# Mutating a nanobody against a Sphingomonas OmpA family protein

The binder, a nanobody, covered a surface of an OmpA family protein from Sphingomonas where helices lie beside a strand and its adjoining loop. This surface combines nonpolar side chains, exposed backbone and several arginines. All structures and binding outcomes here were computed, not measured.

Target (possibly one domain of the protein): MAADLATAQPPIDMLFFDWGRTELRPETLPLLDAVAARWTSEGGRLAIDGYSDRSGSAATNRRITVRRLSGITAALVARGVPRTSIIPRPHGEQDAPVPTEDGVREVQNRRVELRLTP

Starting nanobody: QVQLVESGGGSVQAGGSLRLSCAASGSVSLIYYMGWFRQAPGKEREGVAALNTFDGSTYYADSVKGRFTVSLDNAKNTVYLQMNSLKPEDTALYYCAALQVYLKNPLDADWYAYWGQGTQVTVSA

Backbone model:
């Protein structure tokens, strides 16, 4: 199933979050417009991979990751991407894009990566 | 936000049946899985059954396979757990939960964000 695809492909976009926050920044909205437009043009499956830094408990970081992915999914659905085309994959603090020691705040890990497979 | 309300718990003798219901409201269109979990006193909470809300795939703990059936009424956003051939070991507080992300193992409670209040199931010998 496409939901099991590895994250080896480069993302088409990345969305970043403030520490401890799950709401979308205002500057994120035009990026979501562009991603939705690209899906409308190309079709396919849109995998969204969510990460947190390691500056909280694993349980808290799992919850933050789920909330970030849910917000992005809702925003893409509002822009015309069917929910069945969106595969939200949570990682929490696991498989972090930038390796850090435990407890470290890292803005580059507070992100969601978007990948489109036509 | 998703709100979940369970019903249908009760007491039954071993070999009996119960049907649990869980009505979901709020941001229900984003729900990827609906799941049933249970916790007996002194035990860790465990996954019982789950259902993928867009393709209908079902997942069961080994301890309940063949006895329990999870199903969904899309029109009412309500998931059911039909529990047949109940055993005293099934005695637990049963929770409905909802998840808005993909998991390989949807019985993994650690990722579920929304939970009902629980409904007690008691199975006497």

Numbering is sequential along each chain, with no antibody scheme applied. Each trial mutated the template, meaning the best design so far, and was compared with it. Mutated residues always belong to the binder.

## Trial 1: L99->F + Y102->W

In CDR3, L99 had no steady target contact, while Y102 packed against target A3 and I87 and shared a backbone hydrogen bond with P88. The model suggested that these mutations left affinity far lower. No reliable complex emerged. Either larger side chain may have crowded the interface.

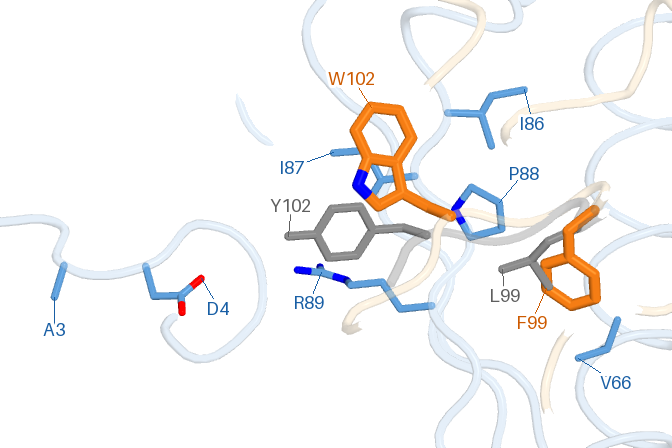
L99->F + Y102->W near target V66, I87 and P88, with old side chains gray, new ones orange and target residues blue. Dashes in these pictures mark polar contacts in a single prediction; the text goes by what most predictions agree on, which may be fewer bonds.

## Trial 2: W111->Y

W111, in CDR3, lay against target R62, V66, P90, H91 and G92. With tyrosine, the nanobody was predicted to bind much more loosely, and its placement was uncertain. A single ring probably could not span helix, strand and loop as the indole had.

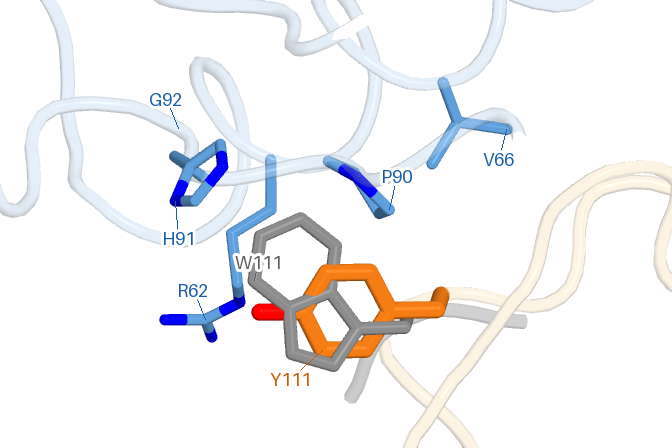
W111->Y beside target R62, V66, P90 and H91.

## Trial 3: T53->P

T53, in CDR2, only grazed target R83. The proline variant's predicted affinity rose above the template's, and it became the new template. P53 made no steady contact, and binder S29 lost its backbone hydrogen bond to R83, so contacts did not explain the gain. Proline may have stiffened the loop next to binder F54, which rested on target R83 and T84.

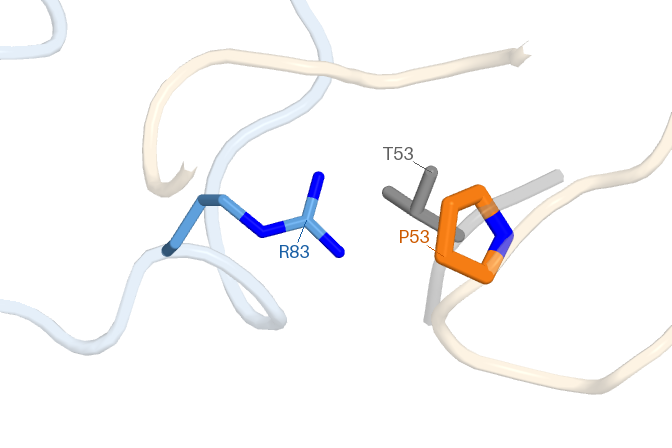
T53->P near target R83.

## Trial 4: Y102->E

In this template, Y102 packed against target I87 and R89 and bonded to the P88 backbone. Glutamate was predicted to be unfavorable. The backbone bond survived but the packing did not, although binder L99 and Q100 gained contacts with target V66 and S70, respectively. No salt bridge to R89 appeared, suggesting that ring surface served better here than charge.

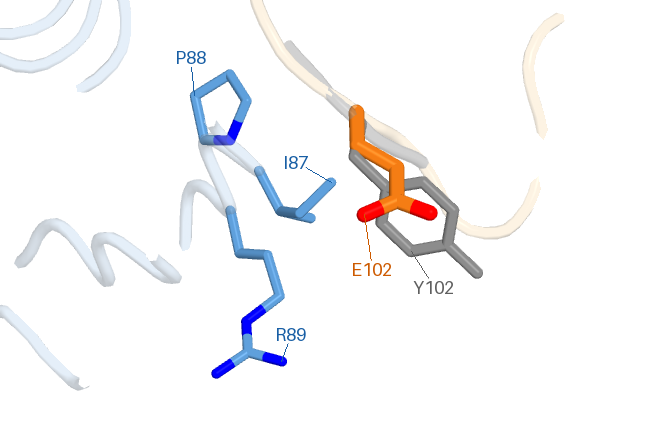
Y102->E beside target I87, P88 and R89.

## Trial 5: L30->V + V101->F

L30, in CDR1, touched target A74, and V101, in CDR3, sat among V66, L69, P88 and P90. The model indicated a steep fall in affinity and gave no dependable pose. Phenylalanine may have overfilled the nonpolar hollow, or valine fallen short of A74.

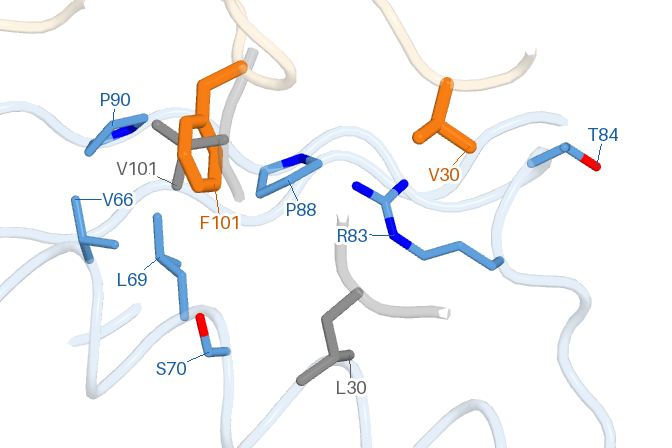
L30->V + V101->F near target V66, L69, S70, P88 and P90.

## Trial 6: W111->F

W111 covered target R62, V66, P90 and H91. The phenylalanine variant came out as a far weaker predicted binder, with no trustworthy placement. Like tyrosine, it probably offered too little surface, which argued against the hydroxyl being the cause in trial 2.

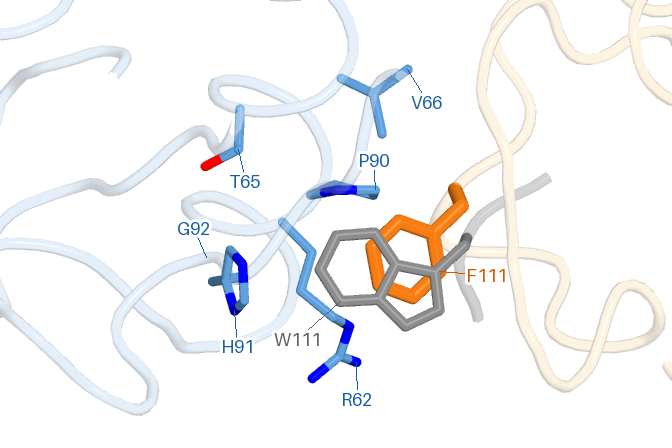
W111->F beside target R62, V66, P90 and H91.

## Trial 7: Y102->V + W111->V

Y102 lay along target I87 to R89, and W111 bridged R62 and V66 to P90 and H91. This variant's computed affinity sank far below the template's, and the complex was uncertain. Losing both broad aromatic surfaces was the likely cause, though their shares could not be separated.

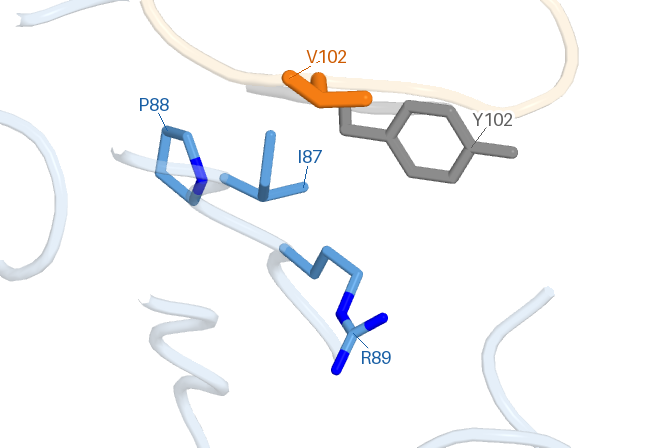
Y102->V beside target I87, P88 and R89.

## Trial 8: Y32->K + D110->P

Y32, in CDR1, rested on target P88, while D110, in CDR3, packed against R62 and formed a salt bridge with it. The pair was predicted to be strongly unfavorable and yielded no reliable pose. Proline removed an acid and constrained the backbone, while lysine put positive charge near target R83; either could have been responsible.

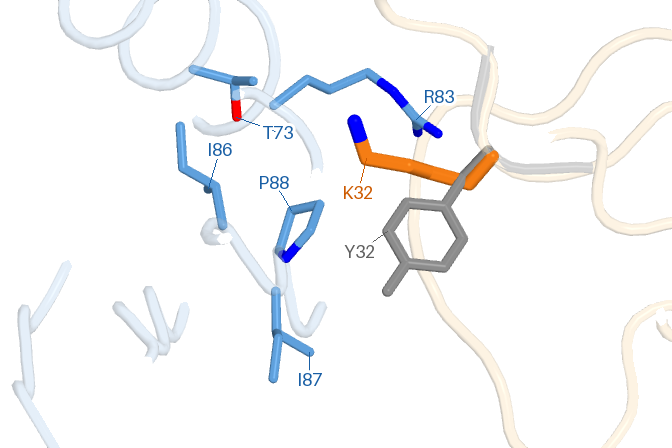
Y32->K near target R83, I86 and P88, with the variant laid onto the template's pose.

## Trial 9: S29->D + L103->P

S29, in CDR1, brushed target R83, and L103, in CDR3, packed against P90. The model suggested much lower affinity for this variant. Yet D29 made a backbone hydrogen bond to R83 and P103 still touched P90. Binder Y32 also bonded to the target I86 backbone, and D110 reached A59. These contacts did not account for the loss.

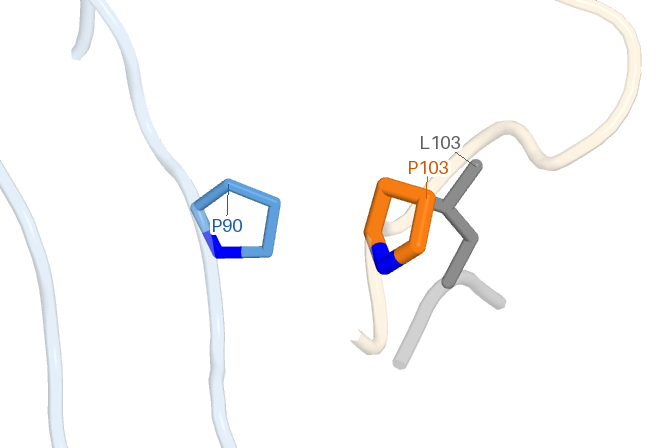
L103->P beside target P90.

## Trial 10: Y32->M + Y102->H

Y32 packed against target P88, and Y102 against I87 and R89. The resulting nanobody was predicted to bind more loosely than the template. M32 only skimmed R83, I86 and P88, while H102 kept I87 and the P88 backbone bond but lost R89. Reduced packing at either position may have outweighed a new backbone hydrogen bond from binder Q100 to target R83.

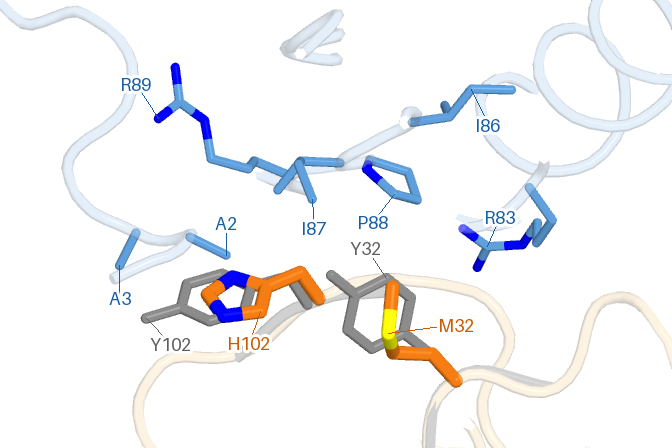
Y32->M + Y102->H near target R83, I86, I87, P88 and R89.

## Trial 11: L30->N

L30 rested on target A74, on the helix. With asparagine, predicted affinity dropped far below the template's. N30 made only glancing contact with S70, A74 and R83, though binder Y32 and Y102 gained contacts with target I86 and P88, respectively. A polar amide probably suited the alanine's methyl group poorly.

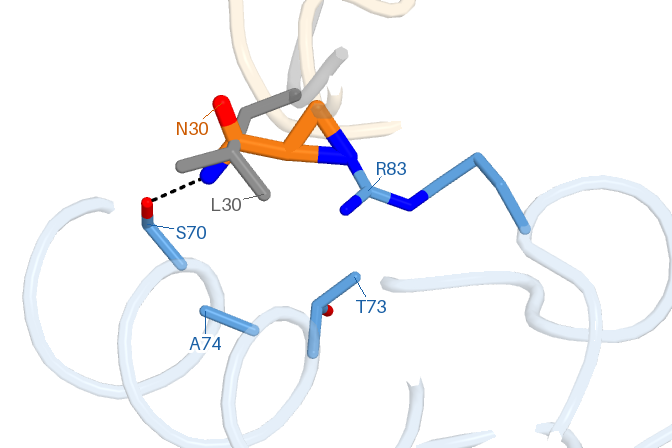
L30->N near target S70, A74 and R83.

## Trial 12: L30->G + L103->R

These leucines packed against target A74 and P90, respectively. Replacing both was highly unfavorable in the model, which could not place the binder with confidence. Glycine removed a nonpolar side chain and arginine added positive charge near an arginine-rich surface, so either was a plausible cause.

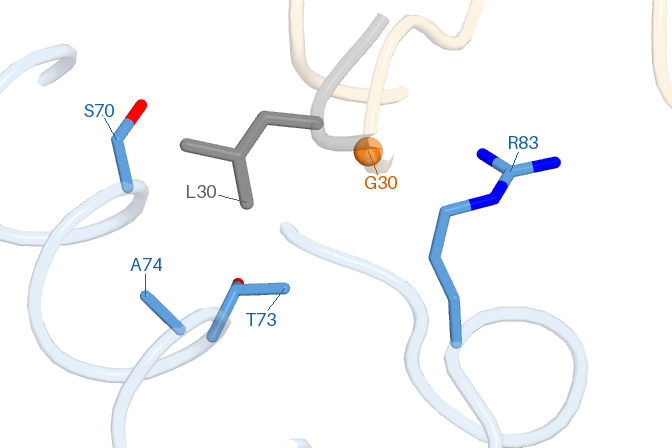
L30->G near target S70, T73, A74 and R83, with the variant laid onto the template's pose.

## Trial 13: W111->Y

This mutation was repeated on the template carrying P53, where W111 touched target R62, V66, P90 and H91. The model again pointed to far lower affinity. Y111 retained R62, V66 and P90 but lost H91, consistent with a ring too small for the site. New hydrogen bonds from binder S29 and Y32 to target R83 and I86 apparently did not compensate.

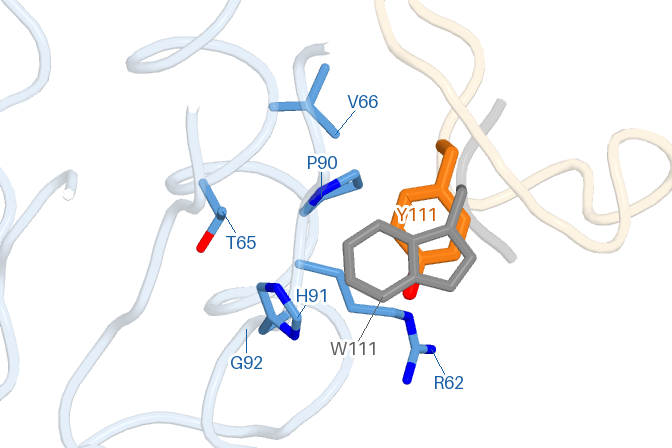
W111->Y beside target R62, V66, P90 and H91.

## Trial 14: A113->M

A113, in CDR3, had no steady contact with the target. The methionine variant was predicted to bind more tightly and became the template. M113 packed against target R63 and V66, its long, flexible side chain probably extending the nonpolar contact along the helix. Binder S29 and Y32 also gained hydrogen bonds to target R83 and I86, and Y102 packed against P88.

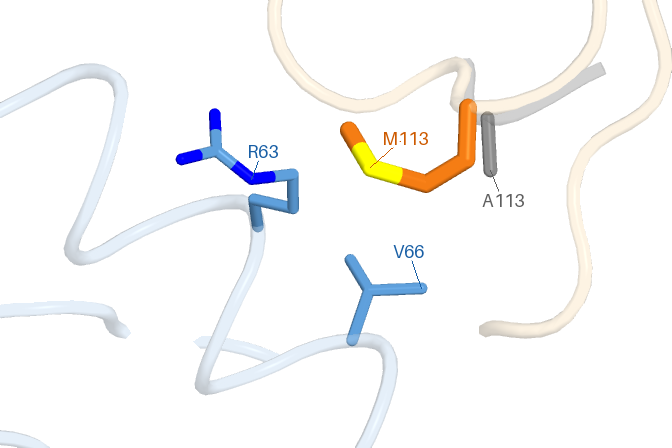
A113->M beside target R63 and V66.

## Trial 15: Y102->E

Y102 now covered target I87, P88 and R89. The glutamate variant's computed affinity fell below the template's. E102 kept I87 and the P88 backbone bond, but lost the other packing, again the likely cost. In CDR1, the backbone bond to target R83 passed from S29 to L30, which stopped packing against that arginine, and Y32 lost its bond to I86.

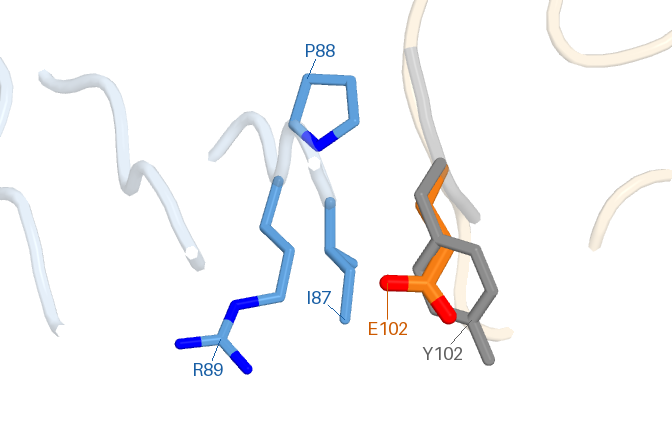
Y102->E beside target I87, P88 and R89.

## Trial 16: Y32->N + Q100->E

Y32 packed against target R83 and P88 and hydrogen-bonded to the backbone of R83 and I86. Q100, in CDR3, lightly touched S70 and P88. The pair was predicted to be favorable and was kept. N32 hydrogen-bonded to R83, while E100 bonded to S70 and made a backbone hydrogen bond to R83. Binder L30 replaced S29 in bonding to R83, and Y102 lost its P88 packing. Polar groups and negative charge may have suited the surroundings of R83, but neither mutation was tested alone.

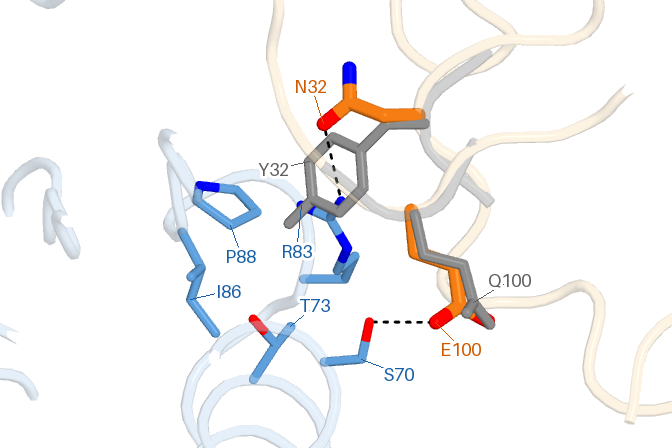
Y32->N + Q100->E near target S70, R83, I86 and P88.

## The resulting design

The best design carried Y32->N + T53->P + Q100->E + A113->M. It was predicted to bind far better than the starting nanobody, with a confidently modelled interface.

Final nanobody: QVQLVESGGGSVQAGGSLRLSCAASGSVSLINYMGWFRQAPGKEREGVAALNPFDGSTYYADSVKGRFTVSLDNAKNTVYLQMNSLKPEDTALYYCAALEVYLKNPLDADWYMYWGQGTQVTVSA

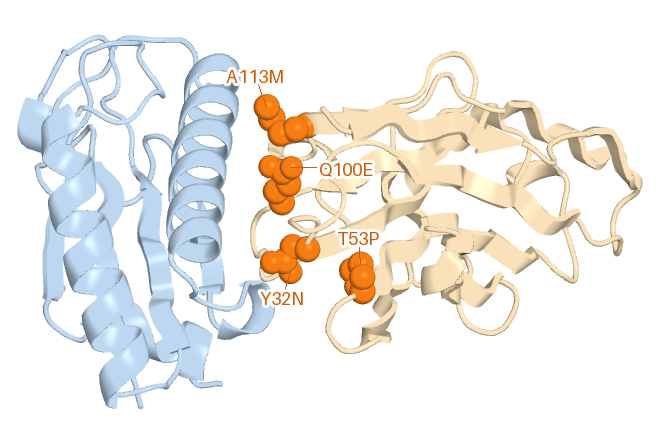
The final complex, with the target pale blue, the binder pale orange and the mutated side chains as orange spheres.

## What the predictions favor

The predictions favored a nonpolar CDR3 core over target V66, L69, P88 and P90. Binder position 111 needed tryptophan's breadth, and position 102 did best as tyrosine, packing against I87 while its backbone paired with P88. A long nonpolar side chain at 113 extended coverage to target R63, V66 and R67. Leucine at 30 suited target A74, and proline at 53 helped without steady contact.

Around target S70 and R83, the model favored the hydrogen-bonding pair N32 and E100. Binder F54 also covered R83 but was never varied. V101, L103 and D110 appeared worth keeping, though each was changed only alongside another mutation.

The clearest changes to avoid were smaller rings at 111, glutamate at 102 and asparagine at 30. Added bulk at 99, 101 or 102, positive charge at 32 or 103, and proline at 103 or 110 also warranted caution, on the weaker evidence of paired mutations.